# Fitting a minibinder to a Pseudomonas DUF4376 protein

The starting design is an 80-residue minibinder that rests its first and third helices against a helical surface of its target, a DUF4376 domain-containing protein from Pseudomonas. All structures and binding effects described here are computed, not measured.

Target sequence, possibly a single domain: MNRKLYKNPATHEVFEYAADGSQDAFILNGLIAMNAAEVEVHLNPHMMVGSAHVDAERDRRIDAGVTFQNVLFQSRATDRENIAGAAQLGFVAVVAGAQVGDLRWSDPNNDFTWIAADNSLVPMDAPTVVEFGRTVAQRRQALIFAGRQLKDMNPIPADYTDDKWWL

Starting design: LSKIIQWLLAFLFSMVLSGGFLDNPDLFKKYFNELKEIAKDLENSGDPEESKKLKNALSILKKFYESFSSEDFKKYFKNN

Folding the sequences together gives this model.
């Protein structure tokens, strides 16, 4: 592909630049790079969208990270498994009486922390890790339902990658 | 709290996190209501600290259930 595409996230206007980087200084502020699925939709506005397209977009969004308390955390499959496990342990700790502010609920010798997407360490007491697990699970469930809604349409919208479908 | 109660609480929590309660809403409702009755029994038998622990756990489960439920599942939860 000789071109790369950027979009204005507010207006949805698409801008095209040379893929070799020769025009990068001219890329307007506030544009975001379009991923391969978005480029496909833009170039093929009458494409037939199937369930597999929707599932791929759903899974991409599930894996793209979750913001919790204004910090971005990774949310790939193994991250989600580890977060769910931590939330279960946190819930057991809360049932056993773990208090707000107690960072040593999991290990009496070490504060419990989670590594954010930027590699910073985020301390979490047991109630916080329970809420973290809820936030991650709720985001995944919301995306699954949004994908189901799209797949039940006839036809499935050609602009299925638009954020309006995945809120 | 007894080990059986702790295991049932952990099971219900796992159902909510996994979305499994959407497949079995009556099962979640059944065990949630049984735990509510146990909390009442603990309070009435003069064990208010154990009742308080159980009520706190049930409050967390209710909050999570409401977060993940469709309006239909919220209706089931509130009616119990």
């Amino acid at each position: 592909m000789n071109r790369k595409l950027y979009k204005n996230p507010a207006t949805h206007e698409v801008f095209e630049y040379a893929a070799d980087g020769s025009q990068d200084a001219f890329i307007l502020n506030g544009l975001i790079a379009m991923n391969a699925a978005e480029v496909e939709v833009h170039l093929n506005p009458h494409m037939m969208v199937g369930s597999a397209h929707v599932d791929a977009e759903r899974d991409r969004r599930i894996d793209a990270g979750v913001t919790f308390q204004n910090v971005l955390f990774q949310s790939r499959a193994t991250d989600r498994e580890n977060i769910a496990g931590a939330a279960q342990l946190g819930f057991v700790a809360v049932v056993a009486g773990a208090q707000v502010g107690d960072l040593r609920w999991s290990d009496p010798n070490n504060d419990f922390t989670w590594i954010a997407a930027d590699n910073s360490l985020v301390p979490m007491d047991a109630p916080t890790v329970v809420e973290f697990g809820r936030t991650v699970a709720q985001r995944r469930q919301a995306l699954i339902f949004a994908g189901r809604q799209l797949k039940d349409m006839n036809p499935i919208p050609a602009d299925y990658t638009d954020d309006k479908w995945w809120l | 709290l007894s080990k059986i109660i702790q295991w049932l609480l952990a099971f219900l929590f796992s159902m909510v996190l996994s979305g499994g309660f959407l497949d079995n809403p009556d099962l979640f409702k059944k065990y949630f209501n049984e735990l509510k009755e146990i909390a009442k029994d603990l309070e009435n038998s003069g064990d208010p600290e154990e009742s308080k622990k159980l009520k706190n756990a049930l409050s967390i489960l209710k909050k999570f259930y409401e977060s993940f439920s469709s309006e239909d599942f919220k209706k089931y939860f509130k009616n119990n």

The binder's L9, F13, A57, I60 and L61 gather around the target's F91. Further along helix 3, K63 forms a salt bridge with target E131, F64 and S67 meet target R134, and F68 lies against target A137, Q138 and Q141. All edits are to the binder, and the starting design is the first running best.

## L17V + A57G + F64M

What happens when three interface side chains shrink? Prediction: the edits are tolerated, with little net change.

V17 settles against target A84, which leucine only grazed, while G57 gives up most of alanine's contact with F91. M64 keeps target R134 but loses V130, and binder I60 picks up V94. Gains and losses may cancel, and the running best stays.

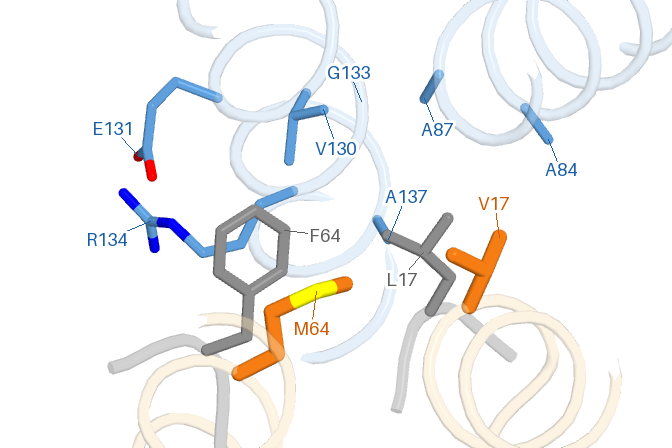
L17V and F64M near target A84, V130 and R134, with old side chains gray, new ones orange and target residues blue. Each close-up shows one of several predicted models, with close polar atoms joined by dashes; some don't hold up in repeat predictions, and the text doesn't count them.

## P48I + F64M

How does methionine at 64 fare alongside an edit to helix 3's proline? Prediction: the pair is harmless, but no advance.

Neither residue at 48 steadily touches the target. M64 again holds R134 and releases V130, suggesting that an aromatic ring is optional here. Neither edit is kept.

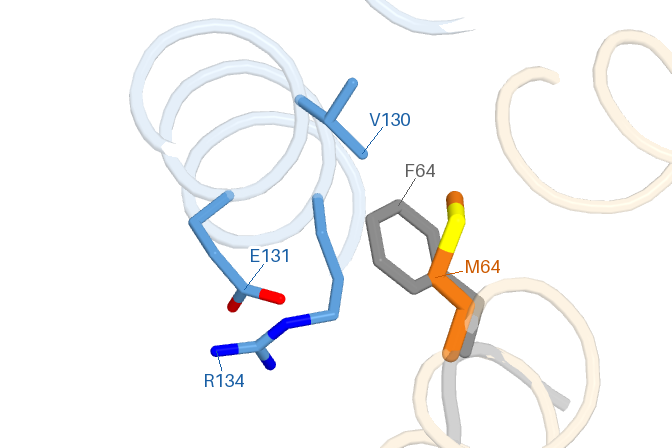
F64M beside target V130, E131 and R134.

## L9M + A57I + S67A

Does a greasier interface help? Prediction: the design scores far below the running best.

L9 and A57 originally pack against target F91, and S67 hydrogen-bonds to R134. Alanine cannot make that side-chain bond, and isoleucine may crowd F91, but no reliable pose emerges to separate these explanations.

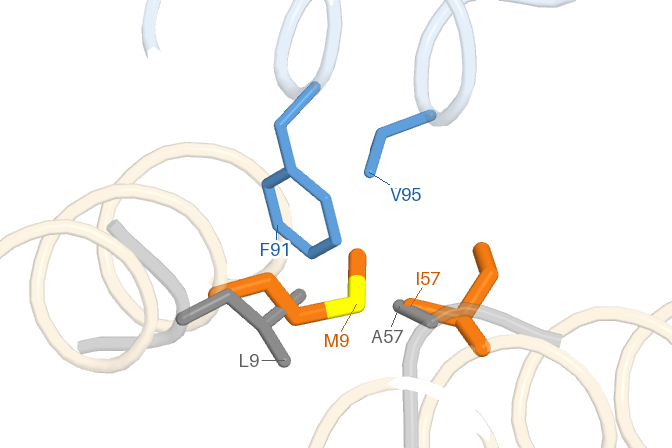
A57I and L9M with target F91 and V95.

## F13P + S14M

Can helix 1 take proline and methionine side by side? Prediction: the edits are severely damaging.

F13 covers target A87, Q88, F91 and V130, whereas S14 only brushes Q88. Proline removes the ring and tends to break helices, making it the likelier culprit, although the new placement is uncertain.

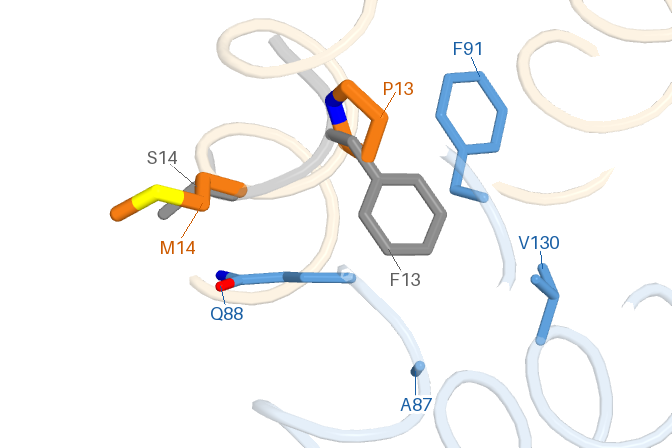
F13P and S14M with target A87, Q88, F91 and V130.

## F13L + A57L + L61K

What if three neighbors of target F91 change together? Prediction: the modelled interface deteriorates sharply.

The edits shrink one packing residue, enlarge another and bring a charge to an oily patch. Any of these could explain why the binder no longer finds a convincing position.

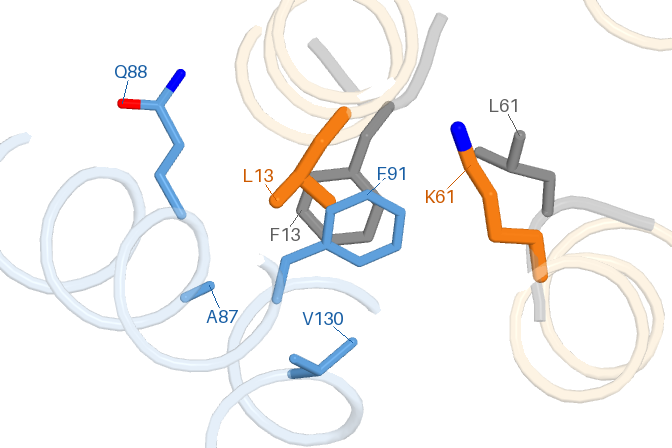
F13L and L61K with target A87, Q88, F91 and V130.

## L22Q + I60L + F68Q

How do two glutamines and a reshaped residue 60 fare? Prediction: together they diminish binding.

Loop residue L22 has no lasting target contact, but I60 presses on F91 and F68 covers A137, Q138 and Q141. Losing nonpolar surface at 68 may matter, though the uncertain pose leaves the cause open.

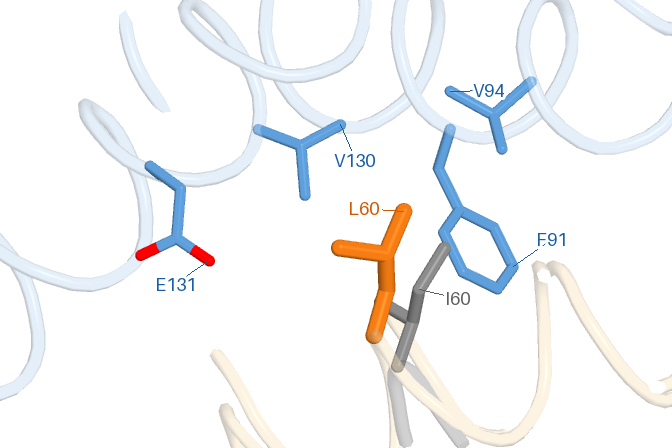
I60L with target F91, V94, V130 and E131.

## A10P + F13W

Will helix 1 accept proline at 10 and a larger ring at 13? Prediction: the combination is very harmful.

A10 only skims target F91, but proline there could kink the helix. Tryptophan may also overfill F13's place beside A87 and Q88. The model offers no dependable arrangement to decide between them.

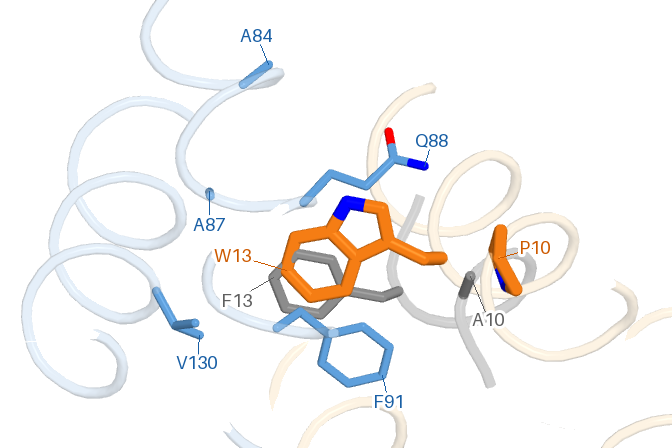
F13W and A10P with target A87, Q88 and F91.

## F13Y + F64H

Can two phenylalanines become more polar rings? Prediction: binding is about unchanged.

Y13 retains target A87, Q88 and F91, and H64 retains R134. Both lose V130, and binder A57 slips off F91, so those contacts appear dispensable. The starting design remains the running best.

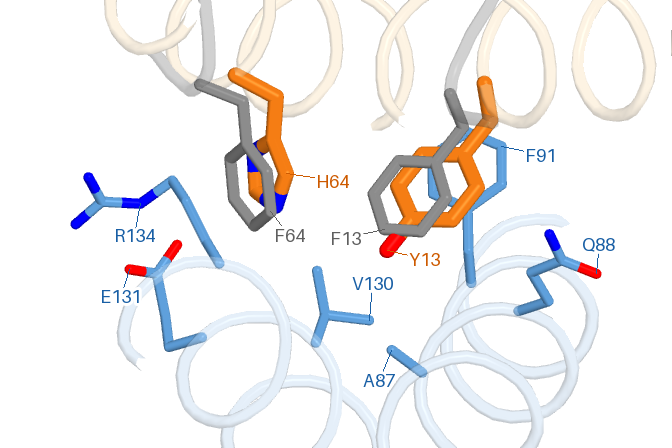
F13Y and F64H with target F91, V130 and R134.

## L17M

What does an unbranched side chain do at 17? Prediction: this edit boosts binding.

Leucine hovers near several target residues without packing firmly. Methionine lies against A84 and G133, whose small size may leave room for its flexible chain. L17M is carried forward.

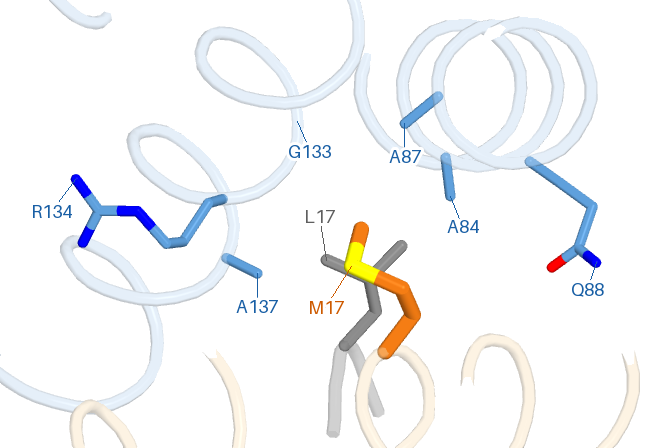
L17M with target A84, G133 and their neighbors.

## L61Y

Would an aromatic residue at 61 suit target F91? Prediction: the design falls far below the running best.

Leucine packs against that ring, but with tyrosine the model cannot place the binder confidently. This lone edit suggests that the position has little room for extra bulk or a polar group.

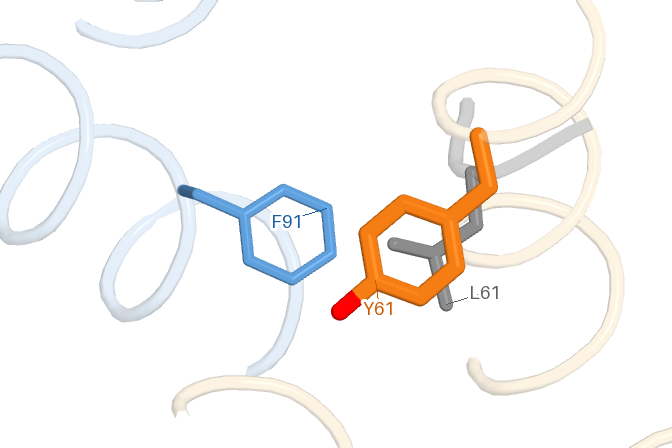
L61Y beside target F91.

## F77M

Does replacing a ring in helix 4 matter? Prediction: the swap is tolerated, without benefit.

Neither phenylalanine nor methionine holds a steady target contact here, which fits the neutral result. F77 stays.

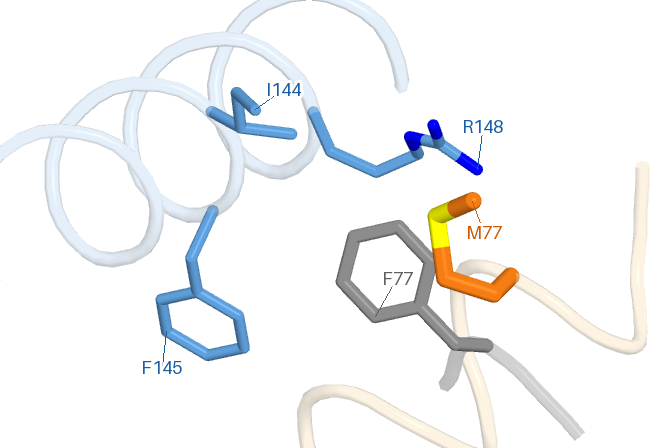
F77M with target I144, F145 and R148.

## L1V + A57Y

What about a smaller first residue and tyrosine at 57? Prediction: the pair is strongly damaging.

L1 only grazes target V95, while A57 sits against F91, and the edited binder has no trustworthy pose. Isoleucine, leucine and tyrosine at 57 all accompany large losses. Crowding is a plausible cause, though none is tested alone.

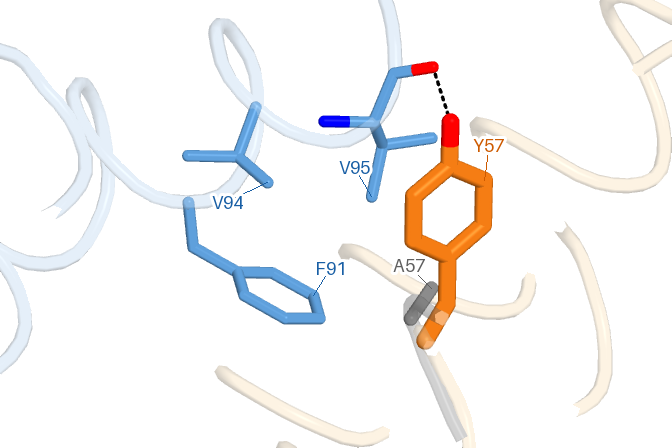
A57Y with target F91, V94 and V95.

## M17V + A57G + F68I

How does trimming positions 17, 57 and 68 work out? Prediction: the modelled interface improves.

V17 keeps target A84 but not G133, and G57 eases away from F91. I68 holds A137 and Q141, letting go of R134 and Q138. Nearby, binder F64 trades V130 for G133 and A137, S67 reaches Q138, and L61 leaves F91.

Smaller side chains may let helix 3 reseat. V17 and G57 bring no net gain earlier alongside F64M, so the combination seems to matter. All three edits enter the running best.

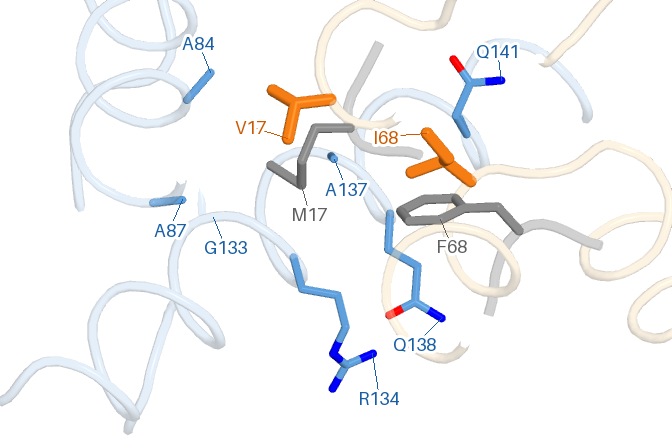
F68I and M17V with target A84, G133, A137 and Q141.

## Q6L + F73M

What follows from leucine in helix 1 and methionine in helix 4? Prediction: the pair is advantageous.

Q6 has no stable target contact, whereas L6 packs on V95, a natural nonpolar partner. Binder L61 also returns to F91. M73 gives up phenylalanine's contacts with target Q141, A142 and F145, so the gain plausibly comes from position 6, though neither edit is isolated. Both are kept.

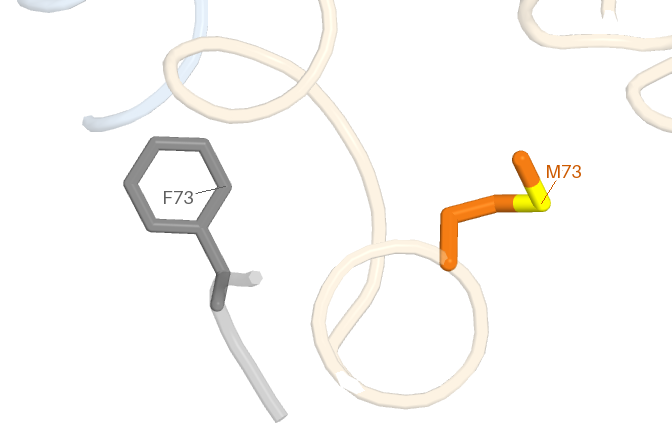
F73M, with the previous binder laid onto the new pose and no target residue close enough to draw.

## A10V + I60V + S69V

Do three valines suit the binder? Prediction: they are harmful as a set.

V10 packs on target Q88 in place of A10's backbone hydrogen bond. The shorter V60 keeps F91 but loses V94, and binder F64 leaves G133. Position 69 stays clear of the target. The lost contacts may explain the decline, and the edits are dropped.

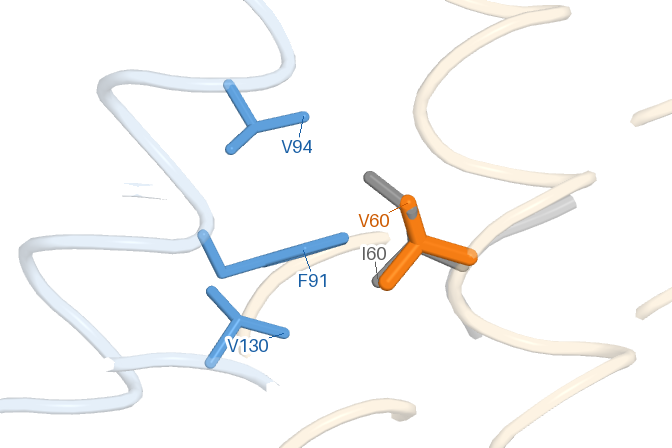
I60V with target F91, V94 and V130.

## F64E

Can glutamate at 64 make use of target R134? Prediction: this edit greatly diminishes binding.

The salt bridge forms, but phenylalanine's packing on G133 and A137 disappears. Binder S67 also stops packing on R134, and I68 leaves A137. Since methionine and histidine are tolerated in earlier designs, the trouble may be a negative charge where uncharged bulk fits.

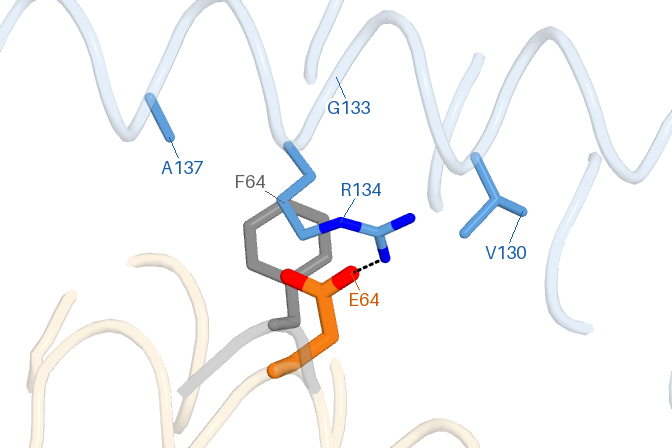
F64E with target V130, G133, R134 and A137.

## What this target wants

The best design overall carries Q6L + L17V + A57G + F68I + F73M. It scores far above the start, with a confidently modelled interface.

Final design: LSKIILWLLAFLFSMVVSGGFLDNPDLFKKYFNELKEIAKDLENSGDPEESKKLKNGLSILKKFYESISSEDMKKYFKNN

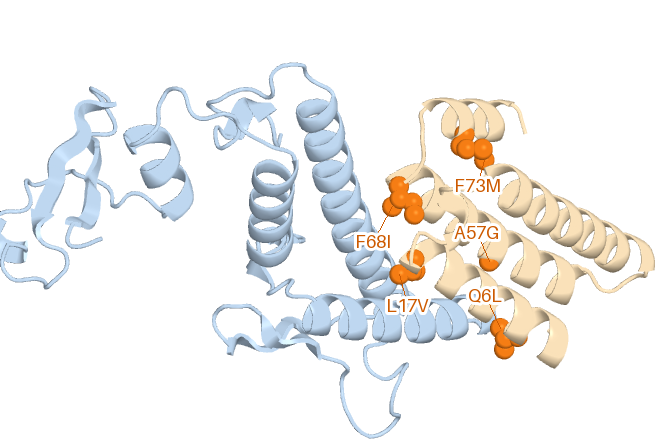
The final complex, with the target pale blue, the binder pale orange and side chains that differ from the start as orange spheres.

The predictions favor a close nonpolar fit around target F91, supplied by binder L9, F13, I60 and L61, with tyrosine also tolerated at 13. L6 extends that patch to V95, and valine or methionine at 17 covers A84. Position 57 does best as glycine or alanine.

Around target R134, the favored arrangement is an uncharged, sizeable residue at binder position 64, serine's hydrogen bond at 67 and isoleucine at 68 against A137 and Q141. Binder K63 pairs with target E131, and A10's backbone bonds to Q88.

The models argue against tyrosine at 61 and glutamate at 64. Less certainly, because they come with other edits, they also disfavor bulk at 57, lysine at 61 and proline within helix 1.